# Fitting an antibody to a charged patch of loops

This site asked an antibody to pair with acidic and basic side chains at once, mostly on loops and with little hydrophobic surface to bury. Water already solvates such groups well, so a binder must offer well-placed partners in exchange. The target was a stress-response A/B barrel domain-containing protein from Pseudomonas.

Target sequence: MSVHSVIIVWLKEPTNEEHIARLTRACESLRDIPGVREVRFGPRAELDRVSPADDTFDFGTIVTFDSLQAARDYGPHPIHQQAAQVNLQLVERFHSFYFET

Starting antibody Fv: VH: EVQLVESGGGLVQPGGSLRLSCAASGYDISSYKMNWVRQAPGKGLEWMGWISAKEDKTIYADSVKGRFTFSLDTSKSTAYLQMNSLRAEDTAVYYCARQHTRGLLLYWGQGTLVTVSS VL: DIQMTQSPSSLSASVGDRVTITCKASQNINNYLAWYQQKPGKAPKALIYSASKRVSGVPYRFSGSGSGTDFTLTISSLQPEDFATYYCQQNYDTPYTFGQGTKVEIK

Predicted complex (target, then binder):
Amino acid sequence: MSVHSVIIVWLKEPTNEEHIARLTRACESLRDIPGVREVRFGPRAELDRVSPADDTFDFGTIVTFDSLQAARDYGPHPIHQQAAQVNLQLVERFHSFYFET
Amino acid sequence: EVQLVESGGGLVQPGGSLRLSCAASGYDISSYKMNWVRQAPGKGLEWMGWISAKEDKTIYADSVKGRFTFSLDTSKSTAYLQMNSLRAEDTAVYYCARQHTRGLLLYWGQGTLVTVSS
Amino acid sequence: DIQMTQSPSSLSASVGDRVTITCKASQNINNYLAWYQQKPGKAPKALIYSASKRVSGVPYRFSGSGSGTDFTLTISSLQPEDFATYYCQQNYDTPYTFGQGTKVEIK
């Protein structure tokens, strides 16, 4: 069983590539958290307008955990807390979802 | 730092051919669409099309379709514009521009001048 | 093809003036509209994307508005470095057409 955290992000300054680099490094650091199996992230895919897909967000992240307990332990982990502070500085808003497979 | 540098412009006779280069640095050329835009002296900007390695796709504006060809050499981080059957109305400064999110042309080269004259 | 018509073709203004440039699309392009500034002998510089969003580093006196077919670029207090030609571009459908340009000159 795998649990997936999906974060869809709207950036304060999406054309600022320094901000993208900082966000990228924060996402990479999440791989060091125990129980995290995989981290994938990147900019919105530039598809020809695909209705009804939302095309207003800037960046996406998916974190895959080994278990529900690993997902519960992820939130308070210091590495995650540090990444969350980067988000506070760079992100205008986000939506967060969890699902299992 | 993202940089684009065009080269290969010059004087050419009508009916001739010329290949322009756009050397890209500071990013992976295979990850973004490369656009070509031209500007005739004293005139406005004309979008010519784009090429994408990621989508394995090239789009041309009608004004250049059939005569001009875009290509990429990802190992050299360089985009090319092959121009054939050149006409006086092709006289322009030619720019390459990297497409960014939301279709924005954020990074541009300095341009290279092509003059088609007998 | 989507035609982009800018108004006016040129204007003269003084430092400190509020300047408004309009761009009209021949069909609905939602907010798929960018604005560029070009000075003589230089490549265009991106100012606004998605009709109203400012590129990082662009002064706050530049703002964009509109959706659908009618779009506006506003310079709230014109500065000496703002004398240039401005272009809109739609990126809704290929070909990604530009407007014909608006030249802003010092009075």

All structures and binding effects described here were predicted, not measured. Numbering runs sequentially along each chain, without an antibody scheme.

In the starting model, the heavy chain's third hypervariable loop, CDR-H3, reached from target E17, on a helix, to target R44, E46, T56 and D58. The light chain met target E13 through N16, R49 and D55.

## Round 1

Heavy-chain R102K/L106Y was inferior to the starting design by the score. The arginine had formed a salt bridge with target D58, while the leucine only grazed target T15. The mutant could not be placed reliably, and neither mutation can be blamed individually.

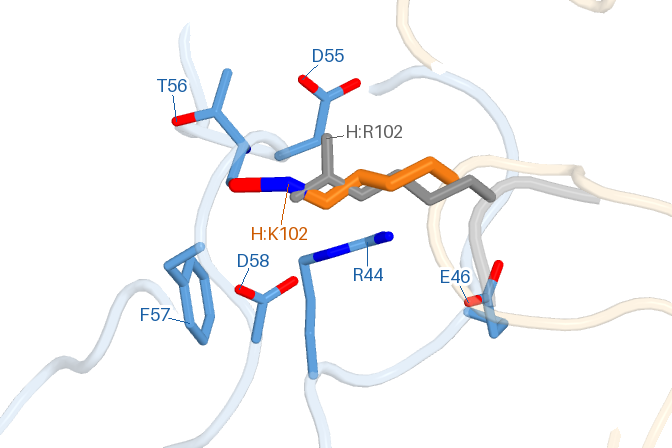
Heavy-chain R102K near target R44, E46, D55 and D58, with the old side chain gray, the new one orange and the target blue. Each close-up shows one of several predicted models, with close polar atoms joined by dashes; a bond that most other predictions lack is treated as absent in the text.

## Round 2

Light-chain Y49L brought a predicted loss. This framework tyrosine had rested against target P14 and T15. Leucine may be a poor substitute for a broad, flat ring, though no dependable model emerged to show it.

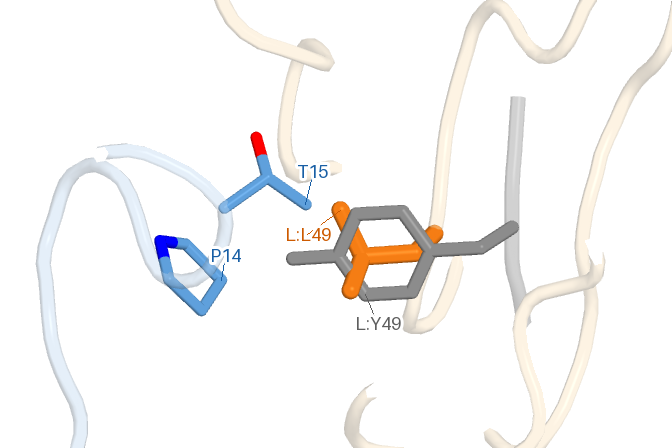
Light-chain Y49L beside target P14 and T15.

## Round 3

Heavy-chain H100S gave a large predicted gain and became the incumbent. Serine hydrogen-bonded to target E17, as histidine had, while neighbouring heavy-chain T101 lost its hydrogen bond to target R44. These contacts do not explain the gain; perhaps the smaller side chain let CDR-H3 settle with less strain.

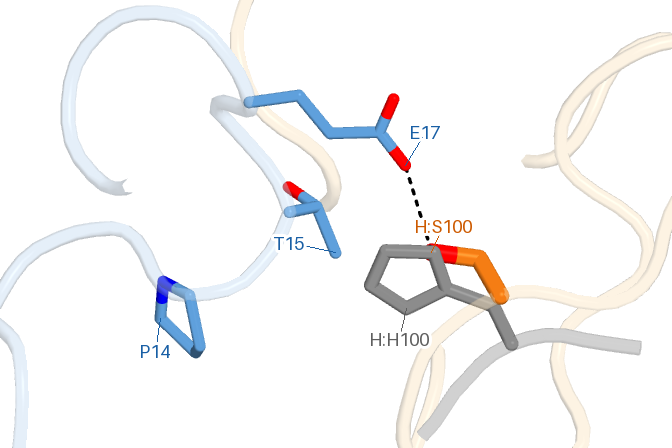
Heavy-chain H100S with target P14, T15 and E17.

## Round 4

Heavy-chain Y107F with light-chain Y92V/D93E scored as inferior to the incumbent. Phenylalanine preserved the packing on target E17. In CDR-L3, valine still touched target R49 but lacked the backbone hydrogen bond, and glutamate dropped aspartate's salt bridge to it. The charge was unchanged, which suggests that this pairing depended on geometry.

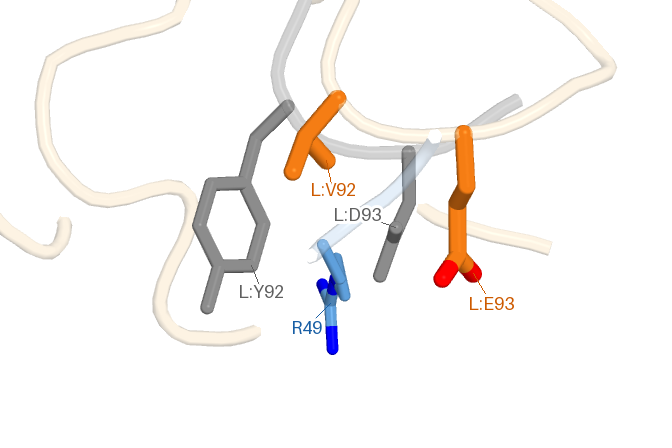
Light-chain Y92V/D93E around target R49.

## Round 5

Heavy-chain T101I/R102K was superior by the score and was carried forward. Isoleucine packed against target P14 and T15, which threonine had only brushed. Lysine exchanged arginine's salt bridge to target D58 for one to D55, while staying near the like-charged target R44.

Elsewhere, heavy-chain S100 lost its hydrogen bond to target E17, and light-chain Y49 its contact with target P14. The new nonpolar packing, the relocated salt bridge or both presumably outweighed those costs.

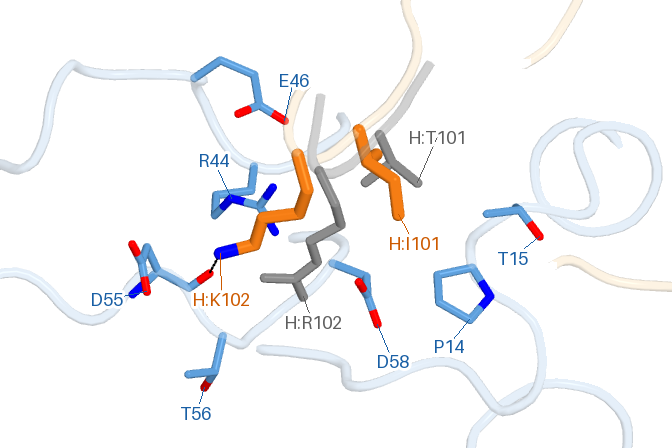
Heavy-chain T101I/R102K among target P14, T15, R44, D55 and D58.

## Round 6

Heavy-chain I101D/K102T plus light-chain Y32H produced a large predicted loss, with no trustworthy placement. Aspartate put a charge where isoleucine had covered target P14 and T15, and threonine could not form a salt bridge with target D55. Either could have hurt, as could replacing the tyrosine against target R49.

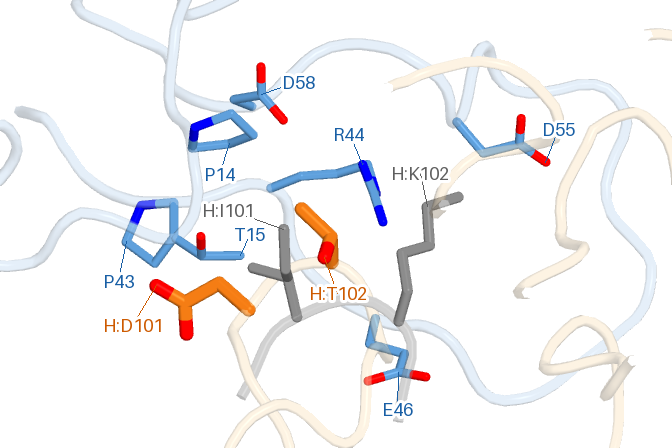
Heavy-chain I101D/K102T near target P14, T15, R44 and D55.

## Round 7

Heavy-chain Y32N/R98E/K102Y was far inferior by the score. The original tyrosine had scarcely reached target E17, but the arginine and lysine had paired with target E17 and D55, respectively. Removing both positive charges, and putting an acid near an acid, was the likely cost, although the new geometry remained uncertain.

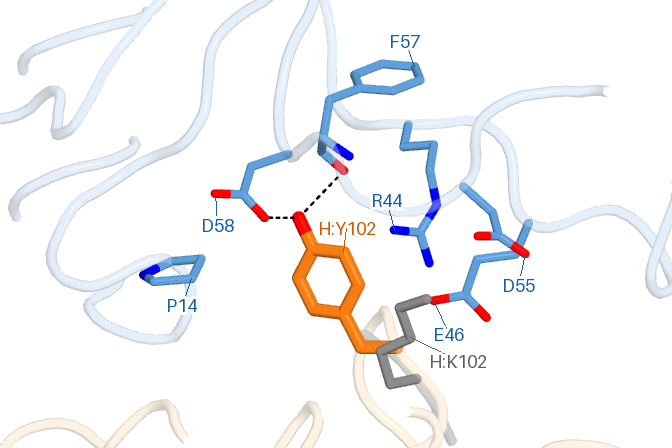
Heavy-chain K102Y with target R44, E46 and D55.

## Round 8

Heavy-chain S30G/K102S with light-chain Y92F led to a large predicted loss. Heavy-chain position 30 had no lasting target contact either way, and phenylalanine kept tyrosine's interactions with target R49. The new serine hydrogen-bonded to target R44 but surrendered the salt bridge to target D55, making it the main suspect.

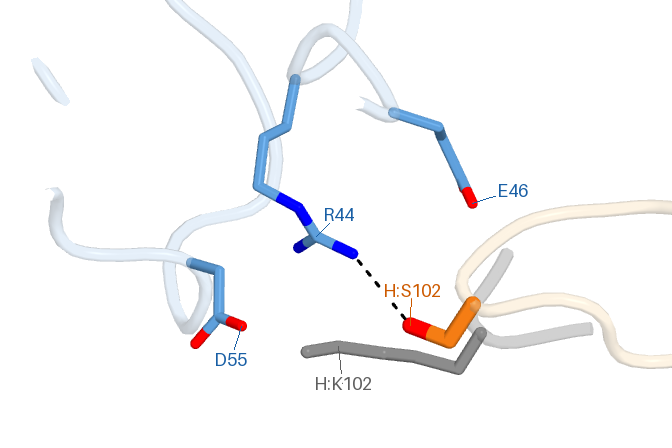
Heavy-chain K102S beside target R44, E46 and D55.

## Round 9

Light-chain Y49F/S56V/Y92K scored as far inferior, and no convincing complex was modelled. The CDR-L2 serine had hydrogen-bonded to target E13, T15 and the backbone of N16, a network that valine, lacking a hydroxyl, could not fully sustain. Lysine may also have repelled target R49, whereas phenylalanine retained the ring that had met target T15.

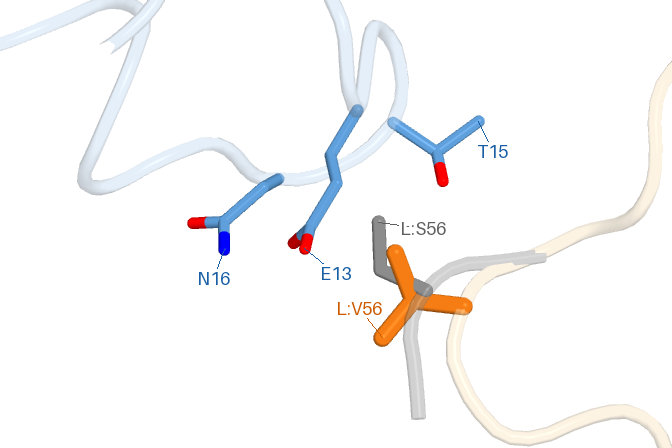
Light-chain S56V with target E13, T15 and N16.

## Round 10

For heavy-chain I101T with light-chain Y32F, the predicted loss was large. The replaced residues had packed on target P14 and T15 and on target R49, respectively. Reduced packing or the missing tyrosine hydroxyl may have mattered, but earlier incumbents had accommodated this threonine, and the model was too uncertain to decide.

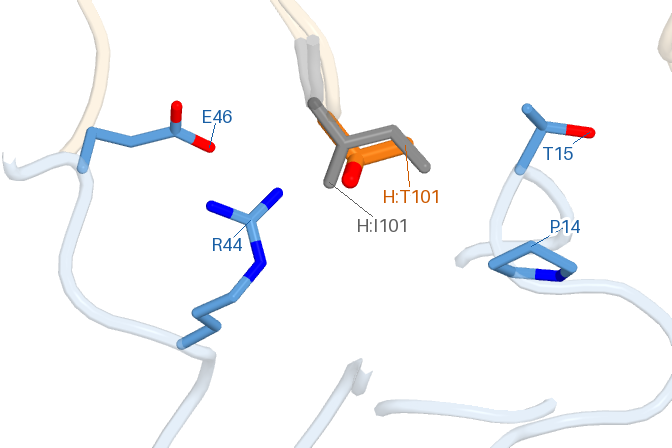
Heavy-chain I101T near target P14, T15, R44 and E46.

## Round 11

Heavy-chain Y32S plus light-chain D93Y was far inferior to the incumbent by the score. The heavy chain gave up only a glancing contact with target E17. The new tyrosine lay against target R49, but aspartate's salt bridge disappeared, as did the packing of light-chain Y32 there. A ring apparently could not replace the countercharge.

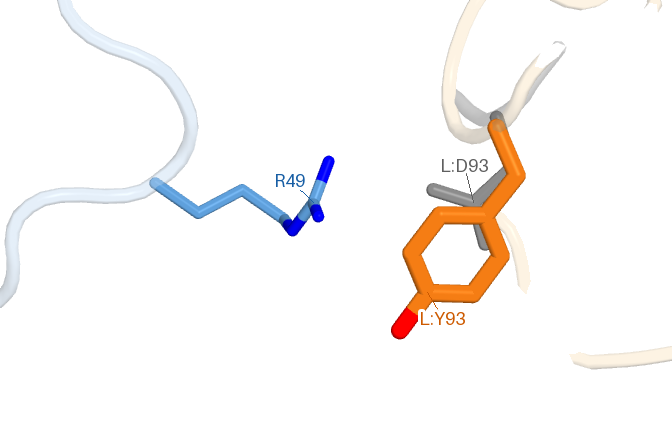
Light-chain D93Y beside target R49.

## Round 12

Light-chain R54L left the score essentially level, so the incumbent stayed. Neither residue at this CDR-L2 position engaged the target steadily, which probably explains why its charge was dispensable.

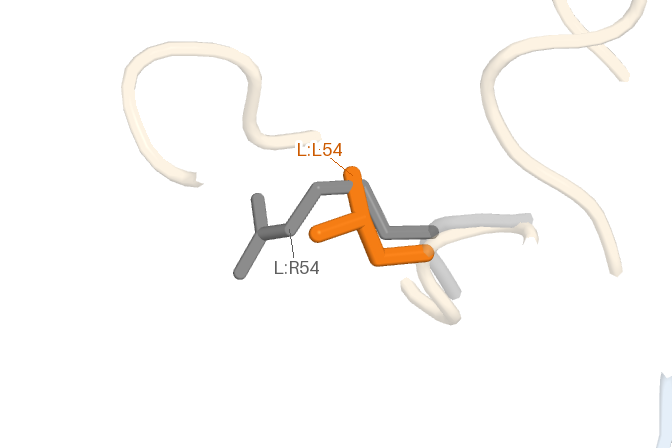
Light-chain R54L, with no target residue near enough to draw.

## Round 13

Heavy-chain Y32H with light-chain R54L/Y96W yielded a predicted gain, and all three mutations were kept. Histidine skimmed target E17 as tyrosine had, and neither light-chain position made steady target contact, so the contacts offer no explanation. Since light-chain R54L alone had been neutral, the other mutations may have helped indirectly, perhaps by shaping the loops.

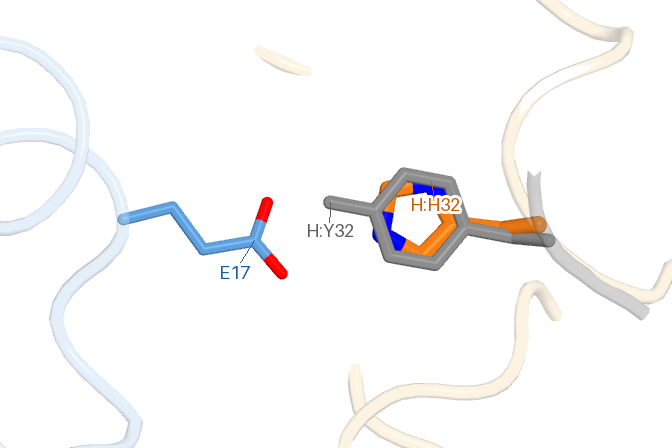
Heavy-chain Y32H near target E17.

## Round 14

Heavy-chain S100H with light-chain S56K/Y92D caused a large predicted loss against the new incumbent. This reversed the favourable mutation of round 3, replaced the serine bonded to target E13, T15 and N16, and removed a ring from target R49. With no reliable structure, all three remained plausible causes.

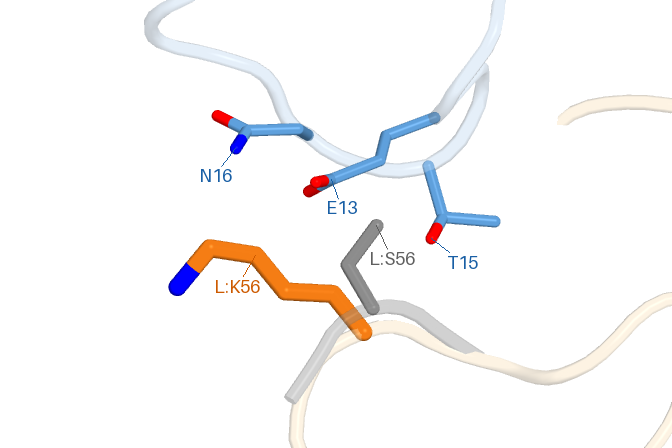
Light-chain S56K with target E13, T15 and N16.

## Round 15

Heavy-chain Y107R was inferior by the score. Arginine formed a salt bridge with target E17, where tyrosine had simply packed. That glutamate already had a partner in heavy-chain R98, so a second cation may have added too little to repay its desolvation and the missing ring.

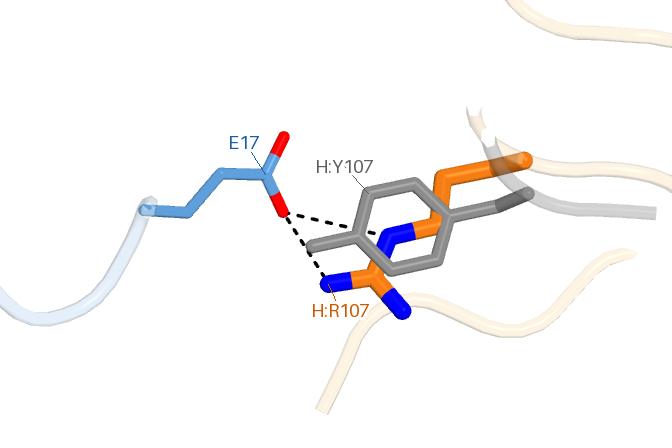
Heavy-chain Y107R beside target E17.

## Round 16

Heavy-chain L106I/Y107W with light-chain Y32H registered a predicted loss. Isoleucine packed more closely on target T15 than leucine had, but tryptophan hardly reached target E17 and histidine let go of target R49. The added contact seemingly did not compensate for the tyrosines.

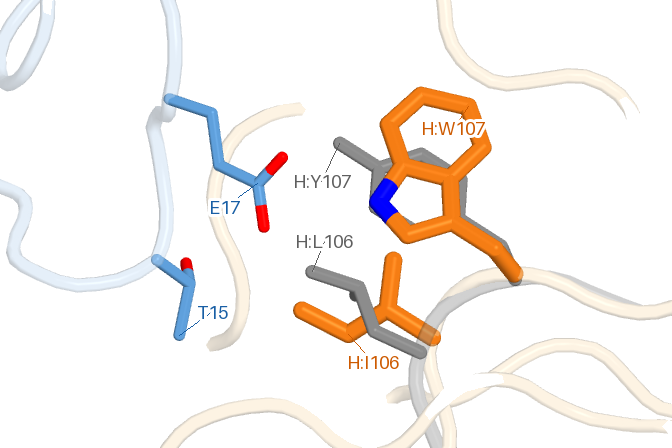
Heavy-chain L106I/Y107W with target T15 and E17.

## Round 17

Heavy-chain L106H plus light-chain Y49T/Y92Q proved far inferior by the score. Polar residues replaced a leucine at the fringe of the interface and the rings lying on target T15 and R49. Lost packing is a reasonable guess, although the mutant's position on the target was unresolved.

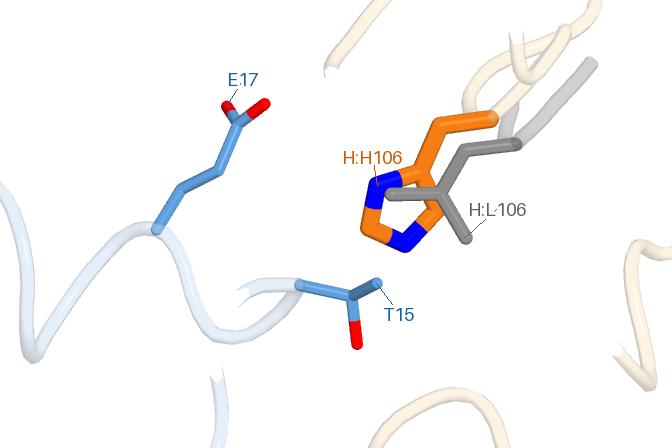
Heavy-chain L106H near target T15 and E17.

## What the predictions favour

The best design came from round 13 and carried heavy-chain Y32H/H100S/T101I/R102K and light-chain R54L/Y96W. It was far superior to the start by the score, with an interface modelled at moderate confidence.

Final sequence: VH: EVQLVESGGGLVQPGGSLRLSCAASGYDISSHKMNWVRQAPGKGLEWMGWISAKEDKTIYADSVKGRFTFSLDTSKSTAYLQMNSLRAEDTAVYYCARQSIKGLLLYWGQGTLVTVSS VL: DIQMTQSPSSLSASVGDRVTITCKASQNINNYLAWYQQKPGKAPKALIYSASKLVSGVPYRFSGSGSGTDFTLTISSLQPEDFATYYCQQNYDTPWTFGQGTKVEIK

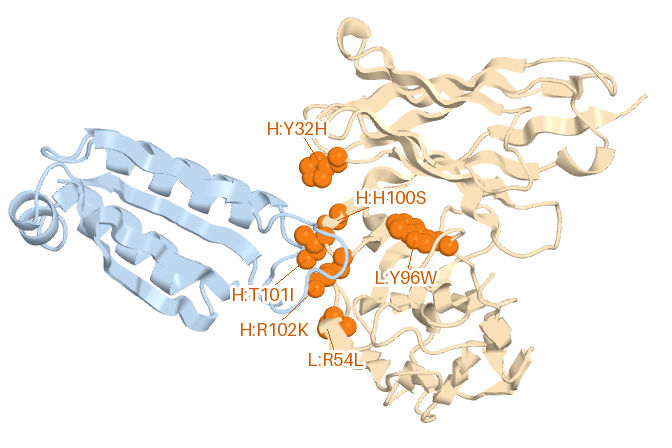
The final complex, with the target pale blue, the binder pale orange and side chains that differ from the start as orange spheres.

The predictions favour specific charge pairs: heavy-chain R98 with target E17, heavy-chain K102 with target D55, and light-chain D93 with target R49. Around these they favour nonpolar heavy-chain I101 on target P14 and T15, and tyrosine rings at heavy-chain 107 on target E17, light-chain 49 on target T15, and light-chain 32 and 92 on target R49. Small, polar serine suits heavy-chain 100, and also light-chain 56, where it hydrogen-bonds along the target's E13 to N16 loop.

They argue against removing those charges or the light-chain serine, returning histidine to heavy-chain 100, trading the rings for smaller or charged residues, and offering target E17 a second arginine. Only the preferences at heavy-chain 100 and 107 and light-chain 49 rest on single mutations; the others are inferred from combinations and modelled contacts.